Researcher: The target is the ATP synthase epsilon chain from Propionibacteriaceae: MDRAPLEVEVVSADRVVWSGDAINVIARTVEGDIGILPGHEPLLALLVPGVVEVVTADGRSESIAIDGGFISVAHGHVSVLSQMAQPGQEVSLDQARKEASTLEDKALKGQADDDELHHLRIVQAQIRAGEKASAN

The starting binder is a 119-residue nanobody: EVQLVESGGGVVQPGGSLRLSCAASGFTVSERNMYWYRQAAGIERELIASILIGSPALYVDSVKGRFTISRDNSENTMYLQMNSLRAEDTGLYYCATLDRVNRKADFVWGQGTLVTVSS

Structure prediction before any mutation:
């Protein structure tokens, strides 16, 4: 069969954050959402901060928060490269929600700098990934 | 056994150049994704460049246009050509690849090579 699962790695600044076989990978690129299925033609795309969703070979869904980066597809392999990546299962929702609230308050008051606004987008992705992991 | 050995680090002045080497054994460099990371003192290791199967080389913005990653299959070696070096490029440089066992991938790292850019 030419529908062997995708081999997926999500790689961050210092570790492999997630690896395994997948039947679907969903990511948000600068040009919109994209779904990668087995047999997908070669692709290289820039990612925005958000959630990469991996549907594993056993049908489970895994969500990883990223701060942007790249997705590369070639020869049945999917590589996600990001400086910051966290699986939803590793997210402390209580901590992430507190941090998001603080940053949102600073942003509303016009007191957040560019680094803080970027961090807010990451924390919001972490919350989304953590909430999806809890729902599974 | 998959092993990586970095070399080519040294002390250079700002604006200078260095070429780092990553000699591989236990696999063929053309058949795996390979990466360069660096670590400055007191900072987490960061990905700076990658050479992926079937894709162009990828670089973070801070090194794009100054650094070039390449492979030499006859020497089974990956290189990082570093031009227009700046003080902020100082750090330990590691090469890496993934070794996949039972559907789980882990990095295999070299021991690192030190690059110092100082006036």
């Amino acid at each position: 069969m030419d529908r062997a699962p995708l081999e997926v790695e999500v790689v961050s600044a210092d570790r492999v954050v997630w690896s395994g076989d997948a039947i679907n990978v969903i990511a948000r690129t600068v040009e919109g959402d994209i779904g990668i299925l087995p047999g997908h033609e070669p692709l290289l795309a820039l990612l925005v901060p958000g959630v990469v969703e991996v549907v594993t070979a056993d049908g489970r869904s895994e969500s990883i928060a990223i701060d942007g980066g790249f997705i590369s597809v070639a020869h049945g392999h999917v590589s996600v490269l990001s400086q910051m990546a966290q699986p939803g299962q590793e997210v402390s929702l209580d901590q992430a929600r507190k941090e998001a609230s603080t940053l949102e308050d600073k942003a509303l008051k016009g007191q957040a700098d560019d680094d803080e606004l970027h961090h807010l987008r990451i924390v919001q992705a972490q919350i989304r990934a953590g909430e999806k992991a809890s729902a599974n | 056994e998959v092993q990586l050995v970095e070399s080519g680090g040294g002390v250079v002045q700002p604006g200078g150049s260095l070429r780092l080497s990553c000699a591989a054994s236990g696999f063929t460099v053309s058949e795996r994704n390979m990466y360069w990371y660096r670590q400055a003192a007191g900072i987490e290791r960061e990905l700076i460049a990658s050479i992926l199967i079937g894709s162009p080389a990828l670089y973070v913005d801070s090194v794009k246009g100054r650094f070039t990653i390449s492979r030499d299959n006859s020497e089974n070696t990956m290189y990082l050509q570093m031009n227009s070096l700046r003080a902020e490029d100082t750090g330990l440089y590691y090469c890496a690849t993934l070794d996949r066992v039972n559907r789980k991938a882990d990095f295999v790292w070299g021991q690192g090579t030190l690059v110092t850019v100082s006036s």

How does it sit on the target?

Modeller: Every structure and outcome here is a computed prediction, with no lab measurement behind it. Numbering is sequential along each chain, not an antibody scheme.

The nanobody covers target strands and a neighbouring loop. Its CDR2 residues Leu52, Pro56 and Leu58 rest on the target's hydrophobic Leu44, Phe70 and Leu81. Binder Asn33, Ser55 and Tyr37 hydrogen-bond to target Ser79, Ser72 and the Ser12 backbone, respectively. In CDR3, Phe107 lies against target Val11, Asp14, Arg15 and Val16, while Arg100 forms salt bridges with target Glu7 and Glu9.

Researcher: Is changing the binder's Ala105 to Phe harmful or helpful to the complex?

Modeller: Harmful, in the prediction. This CDR3 alanine's backbone hydrogen-bonds to target Ser19, whereas the variant cannot be placed reliably. The ring may be too bulky there.

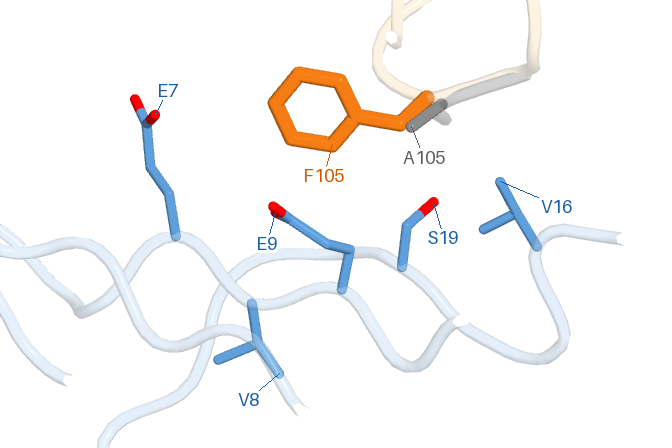
Ala105 to Phe, with the old side chain gray, the new one orange, and target Glu7, Val8, Glu9, Val16 and Ser19 blue. The close-ups each come from a single predicted structure, whose polar contacts are dashed; a bond that most other predictions lack is treated as absent in the text.

Researcher: True or false: relative to the start, Gly54 to His would favor binding.

Modeller: False; it is predicted to disfavor binding. This CDR2 glycine only grazes target Ala74 and His75. Histidine yields no dependable pose, so the cause is unclear. The start remains the best design so far.

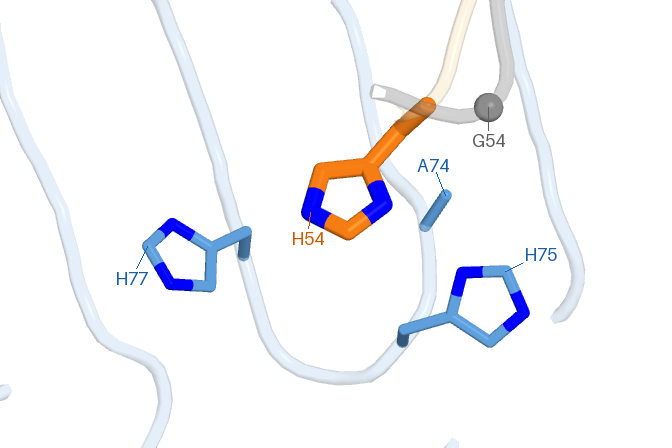
Gly54 to His, with target Ala74, His75 and His77.

Researcher: Is the design with Ser55 to Glu, Leu58 to Ile and Tyr59 to Leu a stronger binder?

Modeller: Yes, it is predicted to be stronger, and all three CDR2 substitutions carry forward. Position 55 loses its hydrogen bond to target Ser72. Position 58 keeps target Phe70 and trades Leu44 for Leu81, while 59 has no lasting contact either way.

Elsewhere, binder Asn33 and Tyr35 gain packing against target Glu9 and Val11, respectively. A backbone hydrogen bond forms between binder Leu47 and target Ala13, and the one to target Ser19 goes. The nanobody may settle differently, but this design alone cannot apportion the credit.

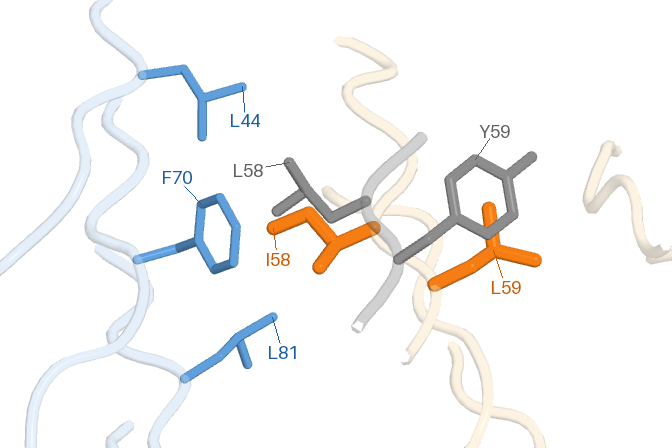
Leu58 to Ile and Tyr59 to Leu, with target Leu44, Phe70 and Leu81.

Researcher: Is complex formation favored or disfavored by Asn33 to Asp, Ile53 to Val and Phe107 to Leu?

Modeller: Strongly disfavored in the prediction, with no trustworthy pose. Beforehand, Asn33 in CDR1 hydrogen-bonds to target Glu9 and Ser79, Ile53 in CDR2 meets target Ala74, His75 and His77, and Phe107 covers target Val11 and Val16. Aspartate could repel Glu9, and the smaller side chains could lose packing, but their effects are entangled.

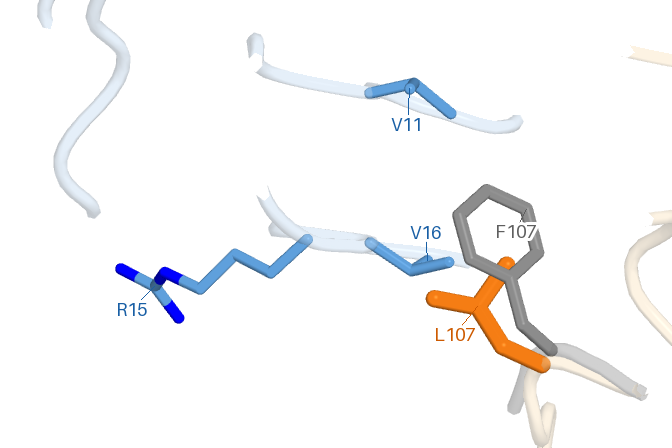
Phe107 to Leu, laid onto the earlier design's pose, with target Val11, Arg15 and Val16.

Researcher: Are Gly54 to Gln and Phe107 to Trp together harmful or helpful?

Modeller: Very harmful, as modelled. Gln54 gains a hydrogen bond to target His75, and Trp107 reaches target Arg15 as well as both valines. However, binder Asn33 loses target Glu9, and binder Tyr35 shifts from target Val11 to Leu81. Those losses may outweigh the new contacts.

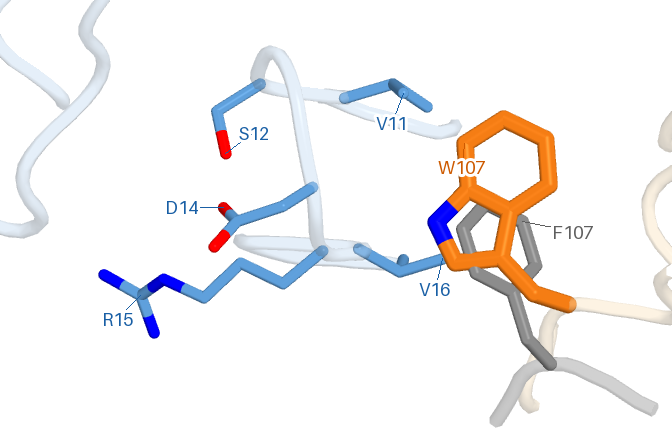
Phe107 to Trp, with target Val11, Ser12, Asp14, Arg15 and Val16.

Researcher: True or false: Ile58 to Leu with Phe107 to Leu would favor binding over the best design so far.

Modeller: False; predicted binding weakens. Position 58 moves from target Leu81 back to Leu44, keeping Phe70. Leu107 retains target Val16 but loses Val11, suggesting that leucine cannot span both as the ring does.

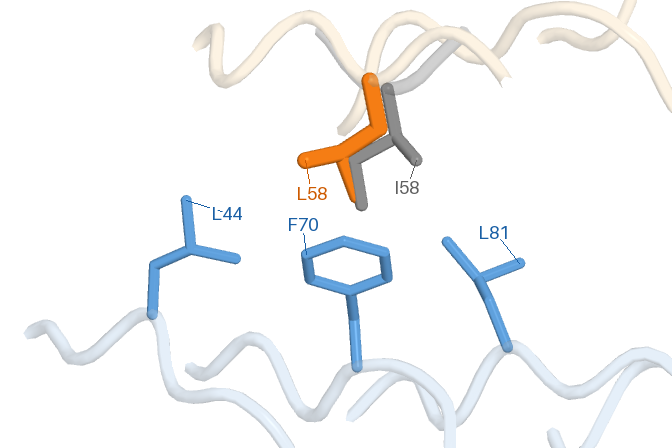
Ile58 to Leu, with target Leu44, Phe70 and Leu81.

Researcher: Does Ile53 to Val with Phe107 to Leu make a stronger binder?

Modeller: No, a far weaker one by prediction, with no reliable placement. Both substitutions shrink hydrophobic side chains, one by target Ala74, His75 and His77, the other by target Val11 and Val16. The pair is damaging even with binder Asn33 intact.

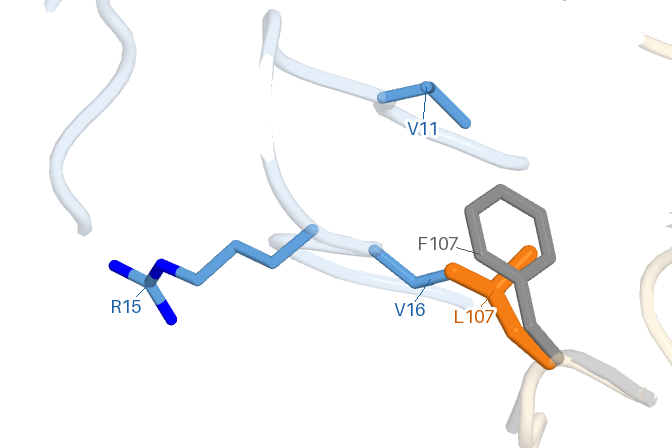
Phe107 to Leu, overlaid on the earlier design's pose, with target Val11, Arg15 and Val16.

Researcher: Is complex formation favored or disfavored by returning Leu59 to Tyr?

Modeller: Disfavored, as computed, so leucine stays. Neither residue holds a steady target contact. Binder Ala105 regains its bond to target Ser19, and binder Asn33 loses packing against target Glu9, so leucine's benefit seems indirect.

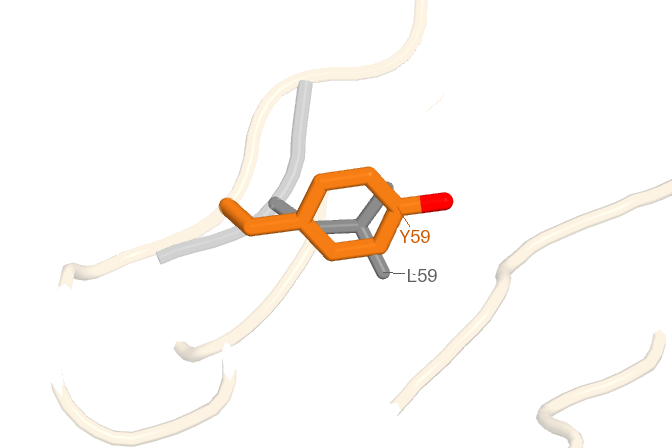
Leu59 to Tyr, with no target residue close enough to draw.

Researcher: Are Glu55 to Ser, Ile58 to Leu and Ala105 to Val harmful or helpful?

Modeller: The prediction is that they are very harmful. Ser55 recovers the bond to target Ser72, Leu58 swaps target Leu81 for Leu44, and Val105 rests against target Ser19. Meanwhile, binder Asn33 and Leu47 lose their hydrogen bonds to target Glu9 and Ala13. The local gains may come at the expense of the wider fit.

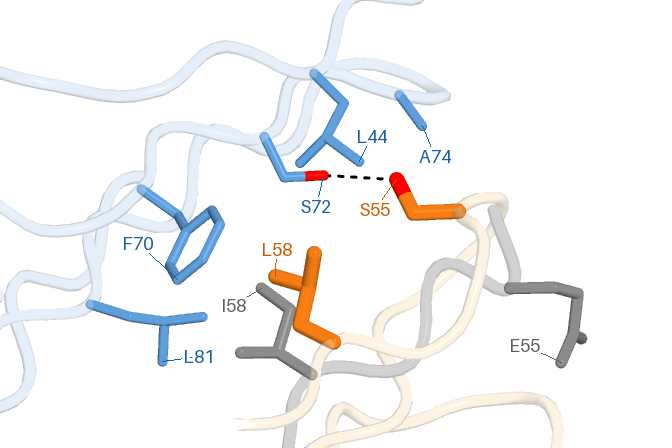
Ile58 to Leu and Glu55 to Ser, with target Leu44, Phe70, Ser72, Ala74 and Leu81.

Researcher: True or false: Gly54 to Met would favor binding.

Modeller: False; in this design it is expected to disfavor binding strongly. Glycine's light touch on target Ala74 and His75 gives way to an uncertain pose. The long side chain may not fit with the binder's present residues around it.

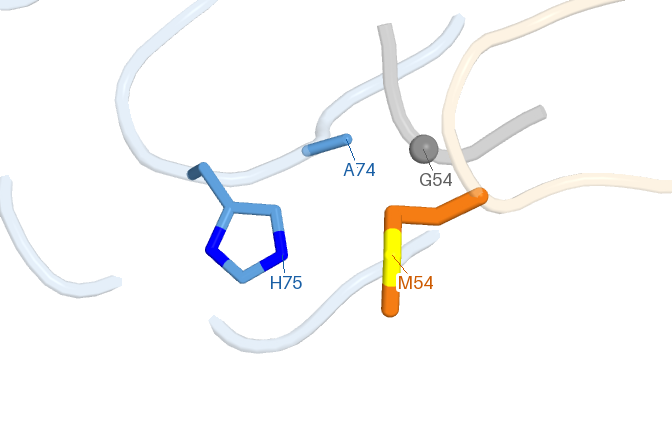
Gly54 to Met, with target Ala74 and His75.

Researcher: Is the design with Ile53 to Val, Leu98 to Ile and Phe107 to Leu a stronger binder?

Modeller: No, it is predicted to be much weaker, and has no convincing pose. Leu98, in CDR3, originally lies against target Glu9 and Val16. The other two substitutions already do badly together, so this says little about isoleucine.

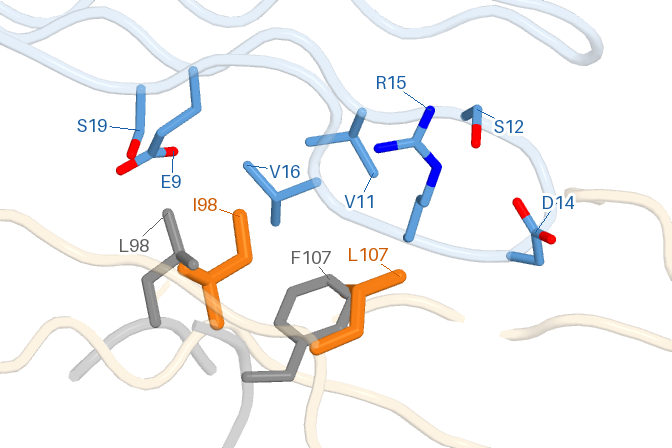
Phe107 to Leu and Leu98 to Ile, with target Glu9, Val11, Ser12, Asp14, Arg15, Val16 and Ser19.

Researcher: Is complex formation favored or disfavored by Leu98 to Asp?

Modeller: Heavily disfavored in the prediction, which finds no settled arrangement. Replacing leucine would put a negative charge beside the target's acidic Glu9 and nonpolar Val16, probably a poor match for both.

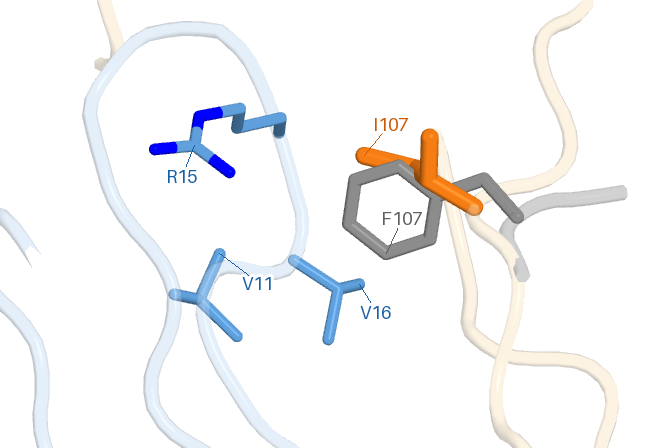
Phe107 to Ile, with target Val11, Arg15 and Val16.

Researcher: Is Leu98 to Ala harmful or helpful?

Modeller: Helpful, as modelled, and it carries forward. Alanine only brushes target Glu9 and Val16, where leucine presses against them. A small, uncharged side chain may relieve crowding around the glutamate, though no new contact explains the gain.

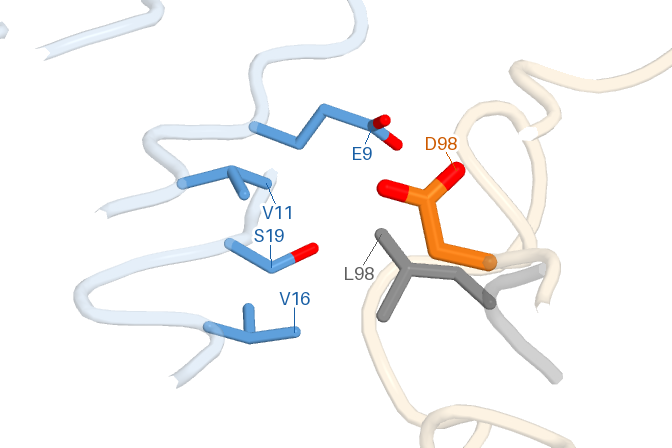
Leu98 to Asp, laid onto the earlier design's pose, with target Glu9, Val11, Val16 and Ser19.



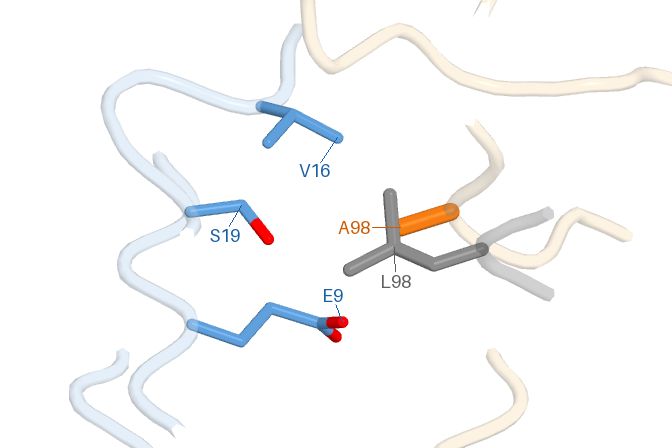
Leu98 to Ala, with target Glu9, Val16 and Ser19.

Researcher: In the preceding best design, which still has Leu98, is complex formation favored or disfavored by Asn33 to Ser with Phe107 to Ile?

Modeller: Strongly disfavored, by prediction, so neither is kept. Ser33 loses the hydrogen bonds to target Glu9 and Ser79, and Ile107 loses target Val11 and scarcely reaches Val16. Both seem too short for the original contacts.

Researcher: True or false: relative to the Ala98 design, Glu55 to Ser would favor binding.

Modeller: False; predicted binding is about the same. Neither side chain keeps a target contact here, and the best design so far retains Glu55.

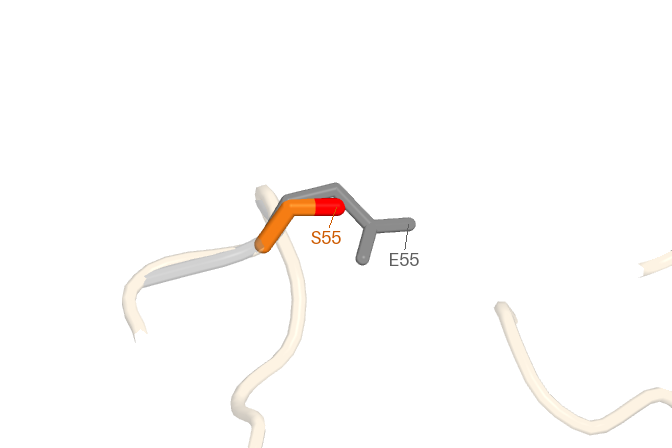
Glu55 to Ser, with no target residue close enough to draw.

Researcher: Does Gly54 to Met with Glu55 to Ser make a stronger binder?

Modeller: Yes, stronger in the prediction, and both carry forward. Met54 lies against target His75, which glycine only grazes, and Ser55 lightly touches target Ser72 and Ala74. Binder Leu47 gains a backbone hydrogen bond to target Gln83, while binder Ile58 and Trp109 gain packing against target Leu44 and Asp14.

Serine alone is neutral, so methionine appears to help here, despite doing badly alongside Glu55 and Leu98. Either of those replacements might let it fit.

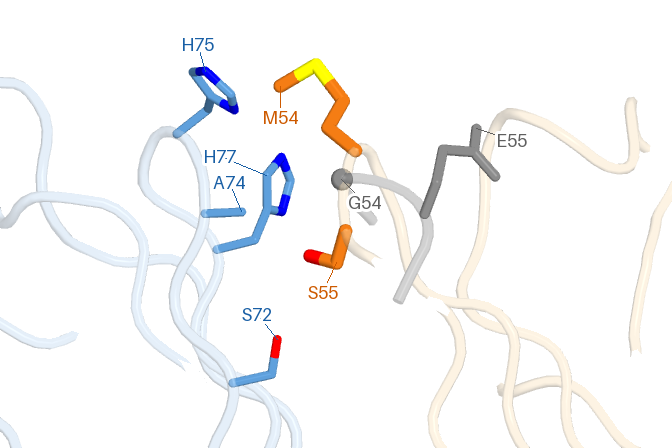
Gly54 to Met and Glu55 to Ser, with target Ser72, Ala74, His75 and His77.

Researcher: Is complex formation favored or disfavored by Asn33 to Gln?

Modeller: Sharply disfavored, as computed, with no dependable pose. Asparagine hydrogen-bonds to both target Glu9 and Ser79. Glutamine carries the same amide one carbon farther out, which probably spoils that geometry.

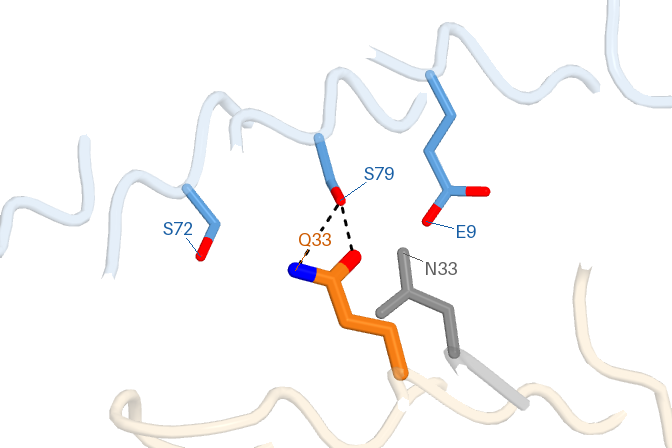
Asn33 to Gln, with target Glu9, Ser72 and Ser79.

Researcher: Is Leu59 to Asp harmful or helpful?

Modeller: Harmful, by prediction. Leucine's faint contact with target Phe70 disappears, and binder Ile58 loses target Leu81. A charge beside this hydrophobic patch may unsettle its packing.

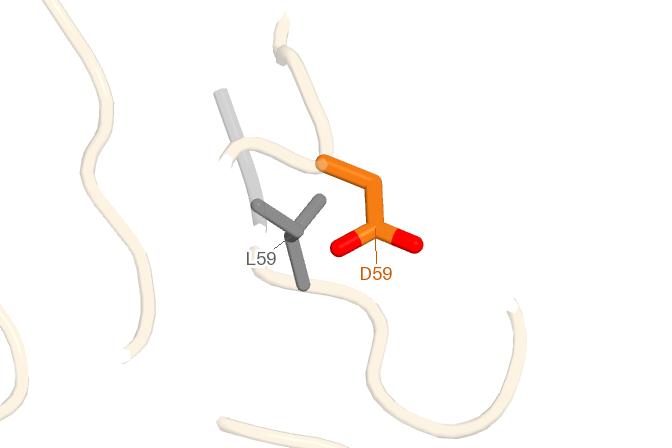
Leu59 to Asp, with no target residue close enough to draw.

Researcher: Which design is best overall?

Modeller: The one differing from the start by Gly54 to Met, Leu58 to Ile, Tyr59 to Leu and Leu98 to Ala. It is predicted to bind far better than the start, with a confidently modelled interface.

Its sequence is: EVQLVESGGGVVQPGGSLRLSCAASGFTVSERNMYWYRQAAGIERELIASILIMSPAILVDSVKGRFTISRDNSENTMYLQMNSLRAEDTGLYYCATADRVNRKADFVWGQGTLVTVSS

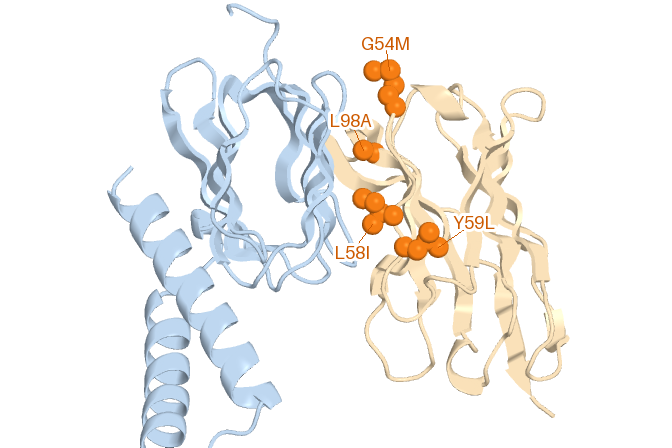
The whole final complex, with the target pale blue, the binder pale orange, and side chains that differ from the start as orange spheres.

Researcher: What does this target want from a binder?

Modeller: The predictions favor asparagine at binder position 33, bridging target Glu9 and Ser79, and phenylalanine at 107, spanning target Val11 and Val16, although replacements at 107 appear only alongside other substitutions. They favor hydrophobic cover for target Leu44, Phe70 and Leu81, supplied here by binder Ile58 with Leu59 beside it. Small alanines suit binder positions 98 and 105. Met54 against target His75 is favored only in the design that also has Ser55 and Ala98.

They disfavor aspartate at binder positions 59 and 98, a bulky ring at 105, a longer amide at 33, and shrinking 53 and 107 together. Added contacts alone do not ensure better predicted binding, particularly when the binder's Asn33 loses its hold on target Glu9.